Side-chain changes in a minibinder against a tellurite resistance protein

Target, a Myxococcota tellurite resistance protein or one domain of it: MDVLPETVREVRATPVFDEITLPKGLRQSHRTRADTWGRIEVLEGRLRYVILEPEREEHELTPGAPGVITPGAAHEVVPLGPVRFRVVFLRAE

Starting binder, 91 residues: NYFEEFLRRNREYLKQLLDFMRESLEDGDEDAIFIAIQAIFDFVEENGVDSESLREVISALERAVKRLEEGDFDEELKAFARSKLSQLKSQ

Modelled complex:
């Protein structure tokens, strides 16, 4: 899992999702645009974060252990029980 | 009671999603727009909403599609938005 560059800034955060409200697009393969990073911030519970490209990786996300979405990389999220999380989009200035 | 509180929370959440979509459209944030439309569609499909809320969602999506069509946005995003609007209107 990549590290967020220090040169990116937060653009927008989604509302908080839970294991019920999580958009299906995030449970299926999804990509951001080539210029957009993401930070998956878990507020409560556990979330499986799957990176599909270039090679499959699986990470468990928890409060204090966020996920990093690399621009253009296919990924998905899967709740590991009750969870509350949001996605923060980031771009270079 | 529990059912009434559940409906109130669902309506509050739908408002948050609609506000998020509107703000993302104003800023032209395509990734946020995509997530907003997906989240709204999934919420309506999975939870159902009353007739007034459905009309509000359709109206908001019609404005979103118009805004996307008038701007220089990604064609896949435009197609996605049109598809979700069409699916909601066919219900």
């Amino acid at each position: 899992m990549d590290v967020l560059p220090e040169t990116v800034r937060e653009v927008r955060a989604t509302p908080v999702f839970d294991e019920i409200t999580l958009p299906k697009g995030l449970r299926q393969s999804h990509r951001t645009r080539a210029d957009t990073w993401g930070r998956i911030e878990v507020l409560e519970g556990r979330l499986r974060y799957v990176i599909l490209e270039p090679e499959r990786e699986e990470h468990e996300l928890t409060p204090g252990a966020p996920g990093v979405i690399t621009p253009g990389a296919a990924h998905e999220v899967v709740p590991l029980g009750p969870v509350r999380f949001r996605v923060v989009f980031l771009r270079a200035e | 009671n529990y059912f009434e509180e559940f409906l109130r929370r669902n309506r509050e959440y739908l408002k948050q999603l609609l506000d998020f979509m509107r703000e993302s459209l104003e800023d032209g944030d395509e990734d946020a727009i995509f997530i907003a439309i997906q989240a709204i569609f999934d919420f309506v499909e999975e939870n159902g909403v009353d007739s007034e809320s459905l009309r509000e969602v359709i109206s908001a999506l019609e404005r979103a599609v118009k805004r996307l069509e008038e701007g220089d946005f990604d064609e896949e995003l435009k197609a996605f938005a049109r598809s979700k609007l069409s699916q909601l209107k066919s219900q």

The target site has a nonpolar patch (Phe17, Pro23, Leu26, Phe89) and several basic residues (Arg12, Lys24, Arg33, Arg91). Binder helix 1 meets target Arg12, Thr14, Pro15 and Thr21, while helix 2 covers the patch and reaches target Lys24 and Arg33. All structures and binding effects described here are computed, not measured. Each trial modifies the current lead, initially the starting binder, and is compared with it.

Trial 1. When Ala39→Met is put into helix 2, predicted affinity falls sharply. Alanine rests against target Phe17 and Pro23, whereas the methionine variant yields no reliable model of the complex. The longer side chain probably lacks room there.

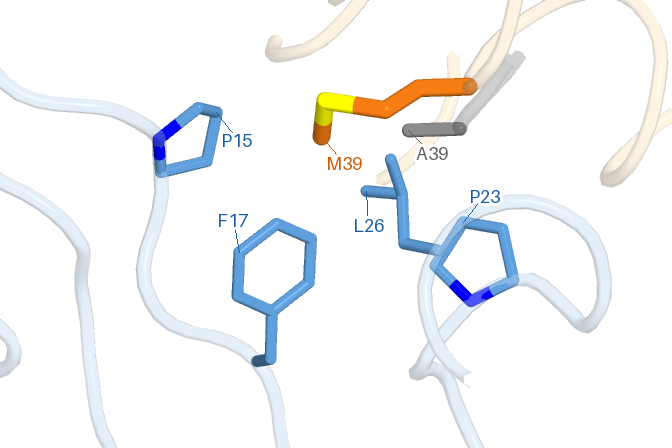
Ala39→Met, with the old side chain gray, the new one orange, and target Pro15, Phe17, Pro23 and Leu26 blue. Dashes in these pictures mark polar contacts in a single prediction; the text follows the consensus of the predictions, so the two can differ.

Trial 2. The binder is changed by Leu17→Tyr and Glu46→Lys, with no net effect on predicted binding. Tyrosine lies against target Pro15 and Phe17, which leucine only grazes. Lysine trades the salt bridge to target Lys24 for a hydrogen bond to the target's Ile20 backbone, and binder Tyr13 leaves target Thr21. Gains and losses may cancel, and neither change is kept.

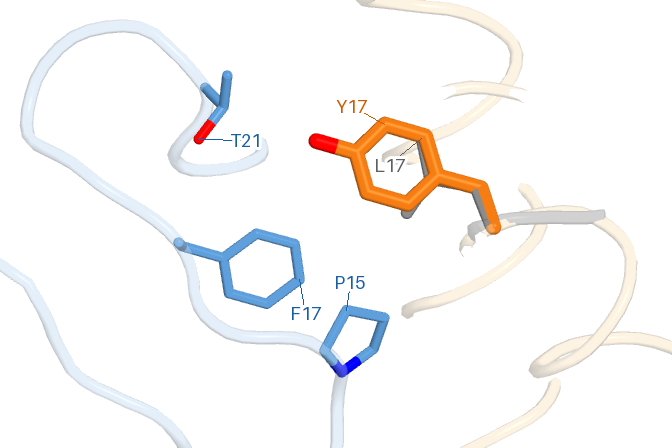
Leu17→Tyr beside target Pro15, Phe17 and Thr21.

Trial 3. The Phe20→Leu, Asp74→Glu variant is predicted to bind about as well as the current lead. Leucine retains contact with target Arg12 and Thr14 but not Pro15. The salt bridges from binder position 74 to target Arg33 and from binder Glu45 to target Lys24 disappear. These contacts seem dispensable here, and the lead stands.

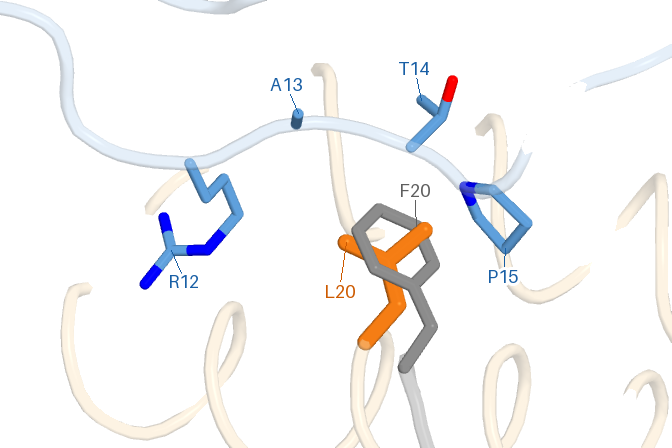
Phe20→Leu beside target Arg12, Thr14 and Pro15.

Trial 4. With Tyr13→Asn and Asp31→Gln, the binder is expected to come out level with the current lead. Asparagine largely gives up the contact with target Thr21. Glutamine loses the hydrogen bond to target Thr36 but keeps the one to the target's Arg33 backbone, along with the surrounding packing, which may be enough. Neither change is kept.

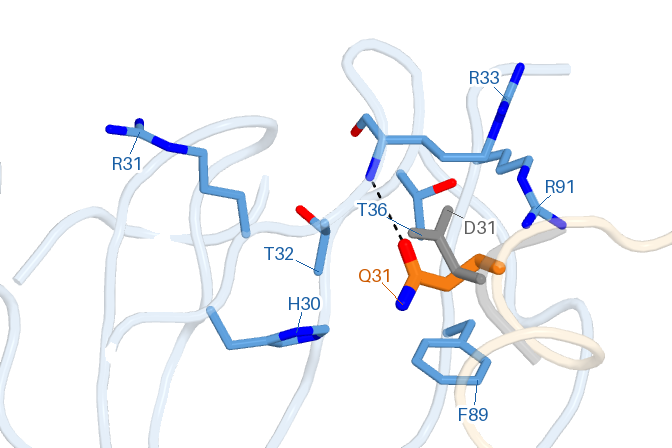
Asp31→Gln among target Thr32, Arg33, Thr36 and Phe89.

Trial 5. With Asp42→Asn in place, modelled binding stays about the same. The side chain's hydrogen bond moves from the backbone of target Lys24 to that of Leu22, while other contacts come and go. A negative charge appears unnecessary here, and the starting binder remains the lead.

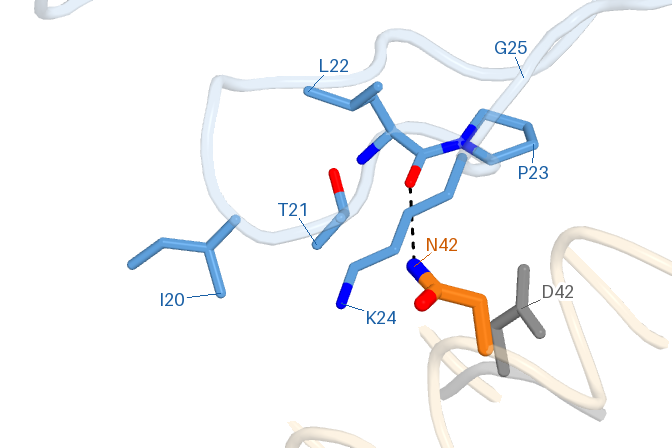
Asp42→Asn near target Leu22, Pro23 and Lys24.

Trial 6. When Phe34→Glu is put into helix 2, predicted affinity rises sharply. A ring lying against target His30 gives way to a carboxylate that forms a salt bridge with target Arg33. Binder Asp31 also pairs with that arginine, and binder Ile35 takes up contact with target His30. Better charge matching probably explains the gain, and this variant becomes the current lead.

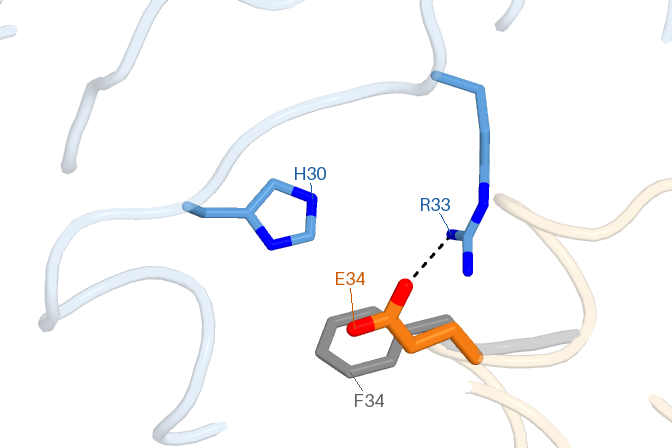
Phe34→Glu with target His30 and Arg33.

Trial 7. The binder is changed by Asp29→Asn and Asp31→Gln, and predicted binding is impaired. Position 29 loses its salt bridge to target Arg91. Position 31 loses its salt bridge to target Arg33 and its hydrogen bonds to that residue's backbone and to target Thr36. Removing both charges is a likely cause, although Asp31→Gln is tolerated in trial 4 and neither change is isolated. Both are discarded.

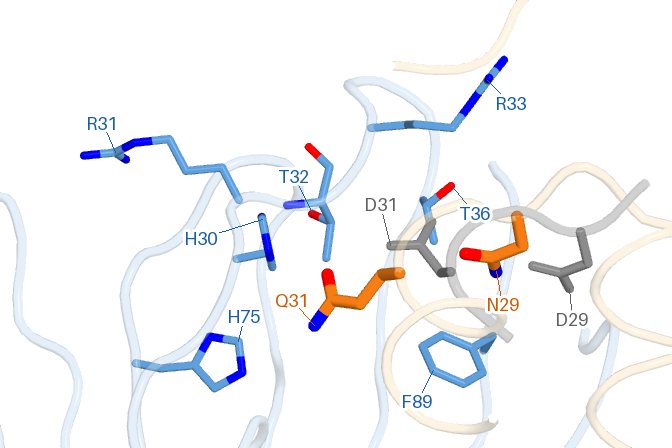
Asp29→Asn and Asp31→Gln near target Thr32, Arg33, Thr36 and Phe89.

Trial 8. The Asp42→Arg variant is predicted to bind far worse and is dropped. The side chain leaves target Lys24 for the Ile20 backbone and Thr21. Binder Glu46 loses its salt bridge to that lysine, and binder Gln38 and Ala39 lose contact with target Pro23. Since asparagine is tolerated, arginine's bulk or positive charge is a likelier cause than the missing acid.

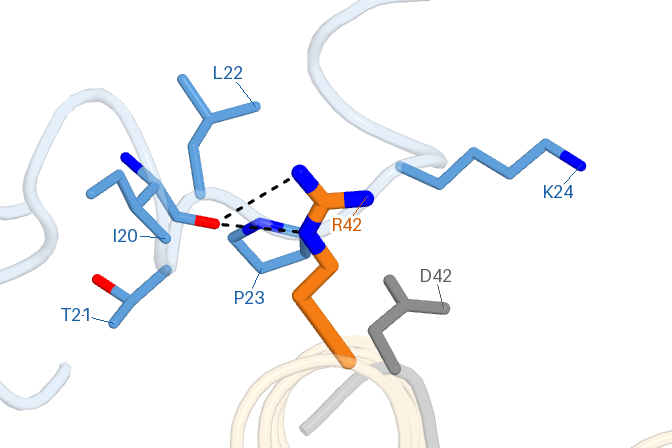
Asp42→Arg near target Ile20, Thr21 and Lys24.

Trial 9. With Asp74→Tyr, the binder is expected to come out far behind the current lead, which stands. This loop position exchanges its salt bridge to target Arg33 for simple packing against it. Glutamate also loses the bridge in trial 3 without evident cost, so the contacts do not fully explain the drop.

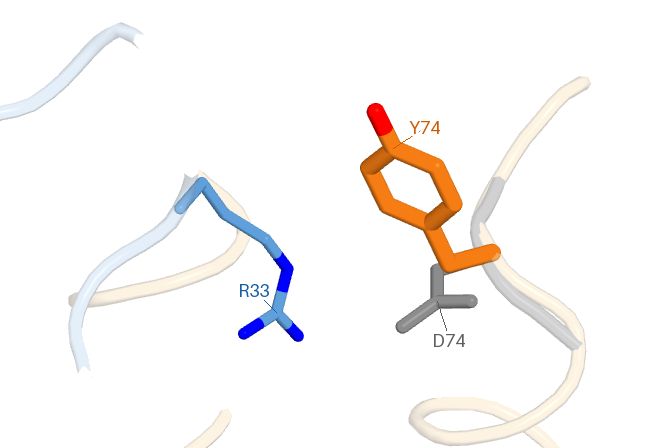
Asp74→Tyr beside target Arg33.

Trial 10. With Phe20→Pro in place, modelled binding is much weaker, and the change is discarded. Phenylalanine spans target Arg12, Thr14 and Pro15, while proline reaches only Pro15, and contacts along binder helix 2 rearrange. Proline lacks a backbone amide hydrogen and may distort helix 1, unlike the tolerated leucine.

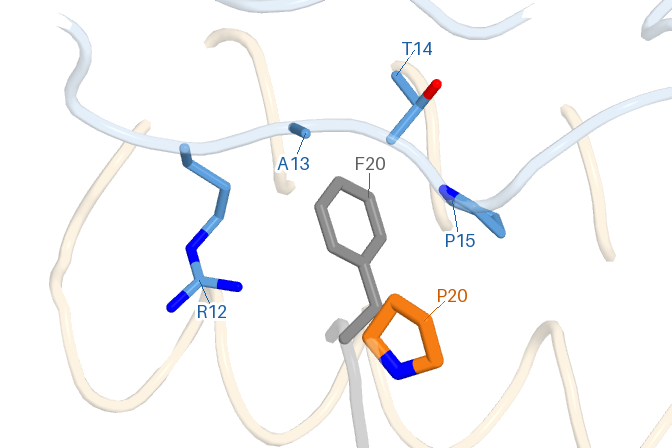
Phe20→Pro beside target Arg12, Thr14 and Pro15.

Trial 11. When Glu30→Lys and Glu34→Arg are introduced, predicted affinity falls steeply. Both positions lose their salt bridges to target Arg33, as does binder Asp31. The lysine still touches that residue, but the new arginine finds no lasting partner. Positive charges probably suit this basic region poorly, and the pair is dropped.

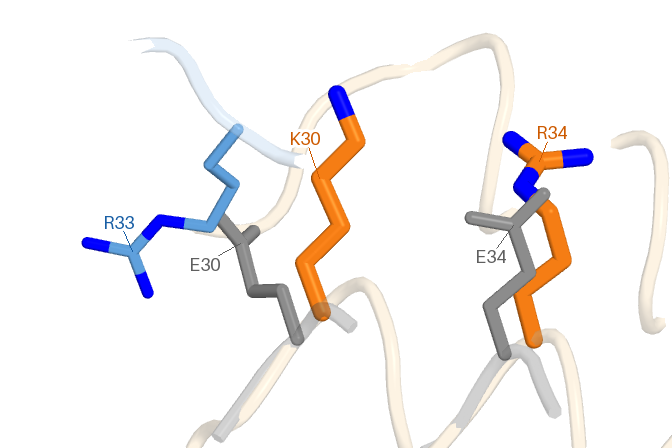
Glu30→Lys and Glu34→Arg with target Arg33.

Trial 12. The binder is changed by Ile35→Gln, and a large loss of predicted binding follows. Isoleucine contacts target Phe17, Leu26 and His30, of which glutamine keeps only Leu26. A polar amide appears to be a poor substitute for a branched hydrocarbon on this largely nonpolar surface, so isoleucine stays.

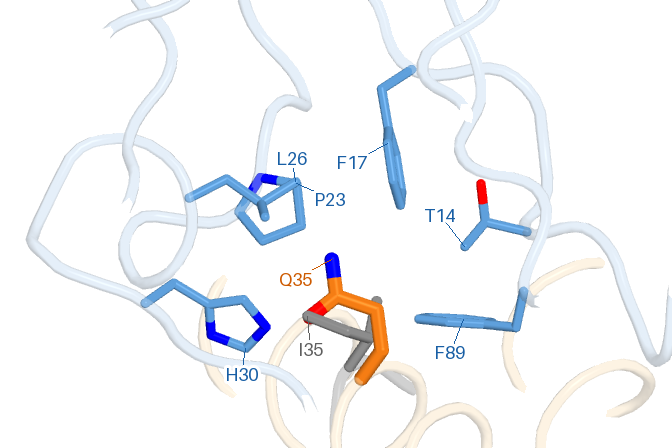
Ile35→Gln among target Phe17, Leu26 and His30.

Trial 13. The Asp27→Arg, Glu46→Ala variant is predicted to bind worse and is set aside. Position 27 replaces its salt bridge to target Arg12 with a close approach of like charges, and alanine cannot pair with target Lys24. Trial 2 loses the latter bridge without net cost, which suggests, without proving, that the repulsion matters more.

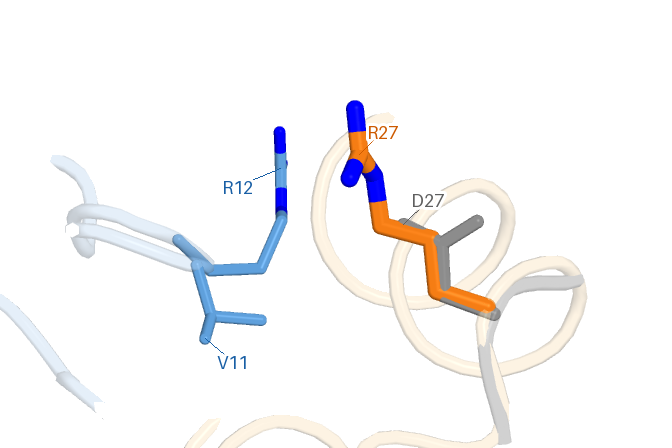
Asp27→Arg beside target Val11 and Arg12.

Trial 14. With Ala39→Val, the binder is expected to fall far behind the current lead. Valine touches target Phe17 as well as Pro23, but binder Ile35 loses the former and binder Gln38 the latter. As with methionine, added bulk probably keeps helix 2 from seating closely. Alanine stays.

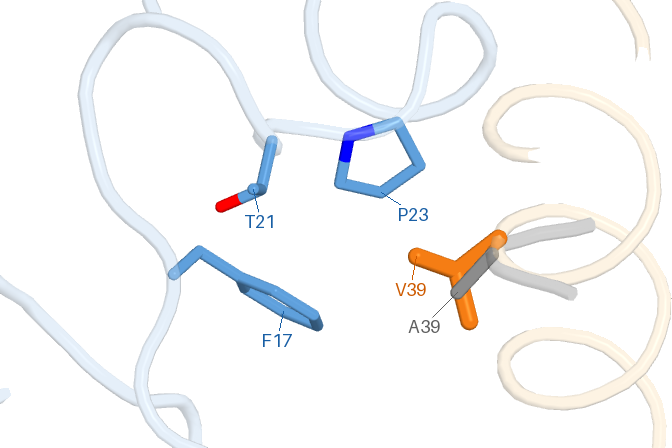
Ala39→Val near target Phe17, Thr21 and Pro23.

Trial 15. With Glu23→Asp and Gln38→Met in place, modelled binding improves, and both changes enter the current lead. The shorter acid loses a salt bridge and a hydrogen bond to target Arg12. Methionine meets target Pro23 and Gly25, as glutamine does, and may suit that nonpolar surface better. The contacts show no clear gain, however, and neither change can be credited alone.

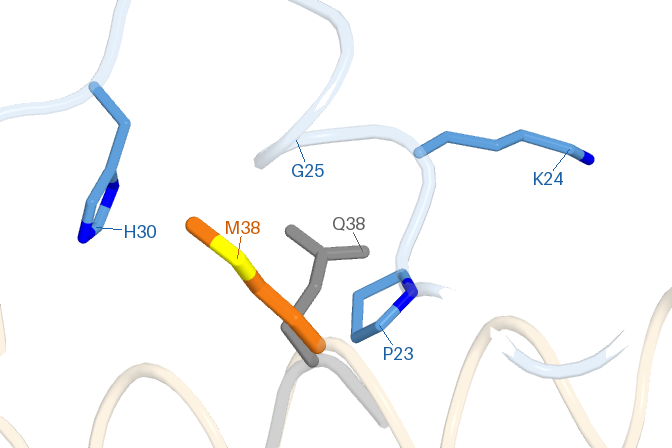
Gln38→Met near target Pro23, Gly25 and His30.

Trial 16. When Phe20→Met and Glu34→Lys are introduced, predicted affinity falls, and neither is kept. Methionine loses contact with target Pro15, as the tolerated leucine does. Lysine has no stable partner, and binder positions 34 and 31 both lose salt bridges to target Arg33. The charge reversal is the likelier cause, consistent with trials 6 and 11.

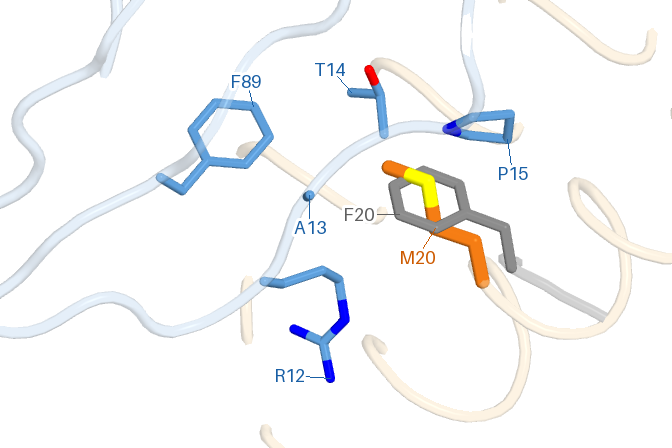
Phe20→Met near target Arg12, Thr14 and Pro15.

Trial 17. The binder is changed by Tyr13→His, with no net effect on predicted binding. Either ring rests against target Thr21. Together with trial 4, this suggests a permissive position. The change is not carried forward.

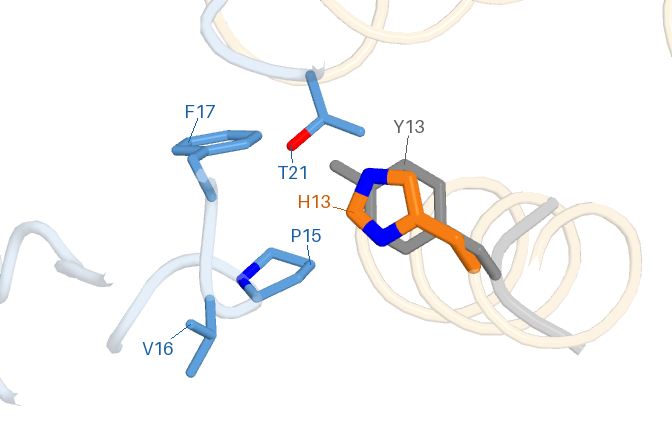
Tyr13→His near target Pro15, Phe17 and Thr21.

The best design overall comes from trial 15 and carries Glu23→Asp, Phe34→Glu and Gln38→Met. It is predicted to bind far better than the starting binder, with a confidently modelled interface.

Final binder: NYFEEFLRRNREYLKQLLDFMRDSLEDGDEDAIEIAIMAIFDFVEENGVDSESLREVISALERAVKRLEEGDFDEELKAFARSKLSQLKSQ

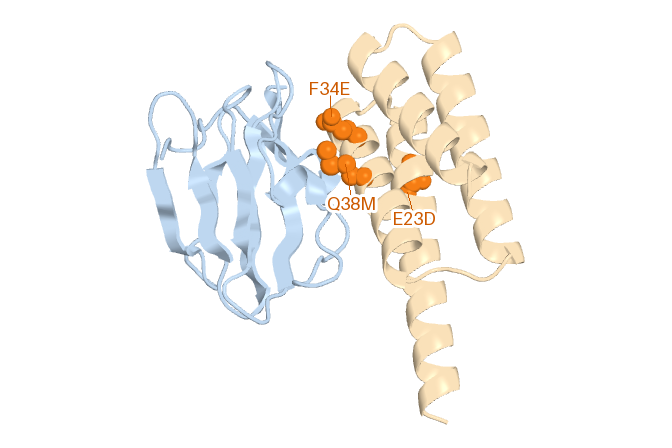
The final complex, with the target pale blue, the binder pale orange, and binder Asp23, Glu34 and Met38 as orange spheres.

The predictions favor a close-fitting nonpolar center, with acids facing the target's arginines. On the binder, this means a hydrophobic Ile35 against target Phe17 and Leu26, and a small Ala39. Binder Glu34, the clearest single gain, joins Asp31 and Asp74 around target Arg33, while binder Asp27 and Asp29 pair with target Arg12 and Arg91. Binder Met38 is favored in combination with Asp23. Position 20 appears to accept phenylalanine or leucine, position 42 aspartate or asparagine, and position 13 several side chains.

The predictions disfavor extra bulk at binder position 39, glutamine at 35, proline at 20, tyrosine at 74, arginine at 42, and neutralizing 29 and 31 together. Variants that place positive charges opposite target Arg12 or Arg33 are consistently predicted to bind worse.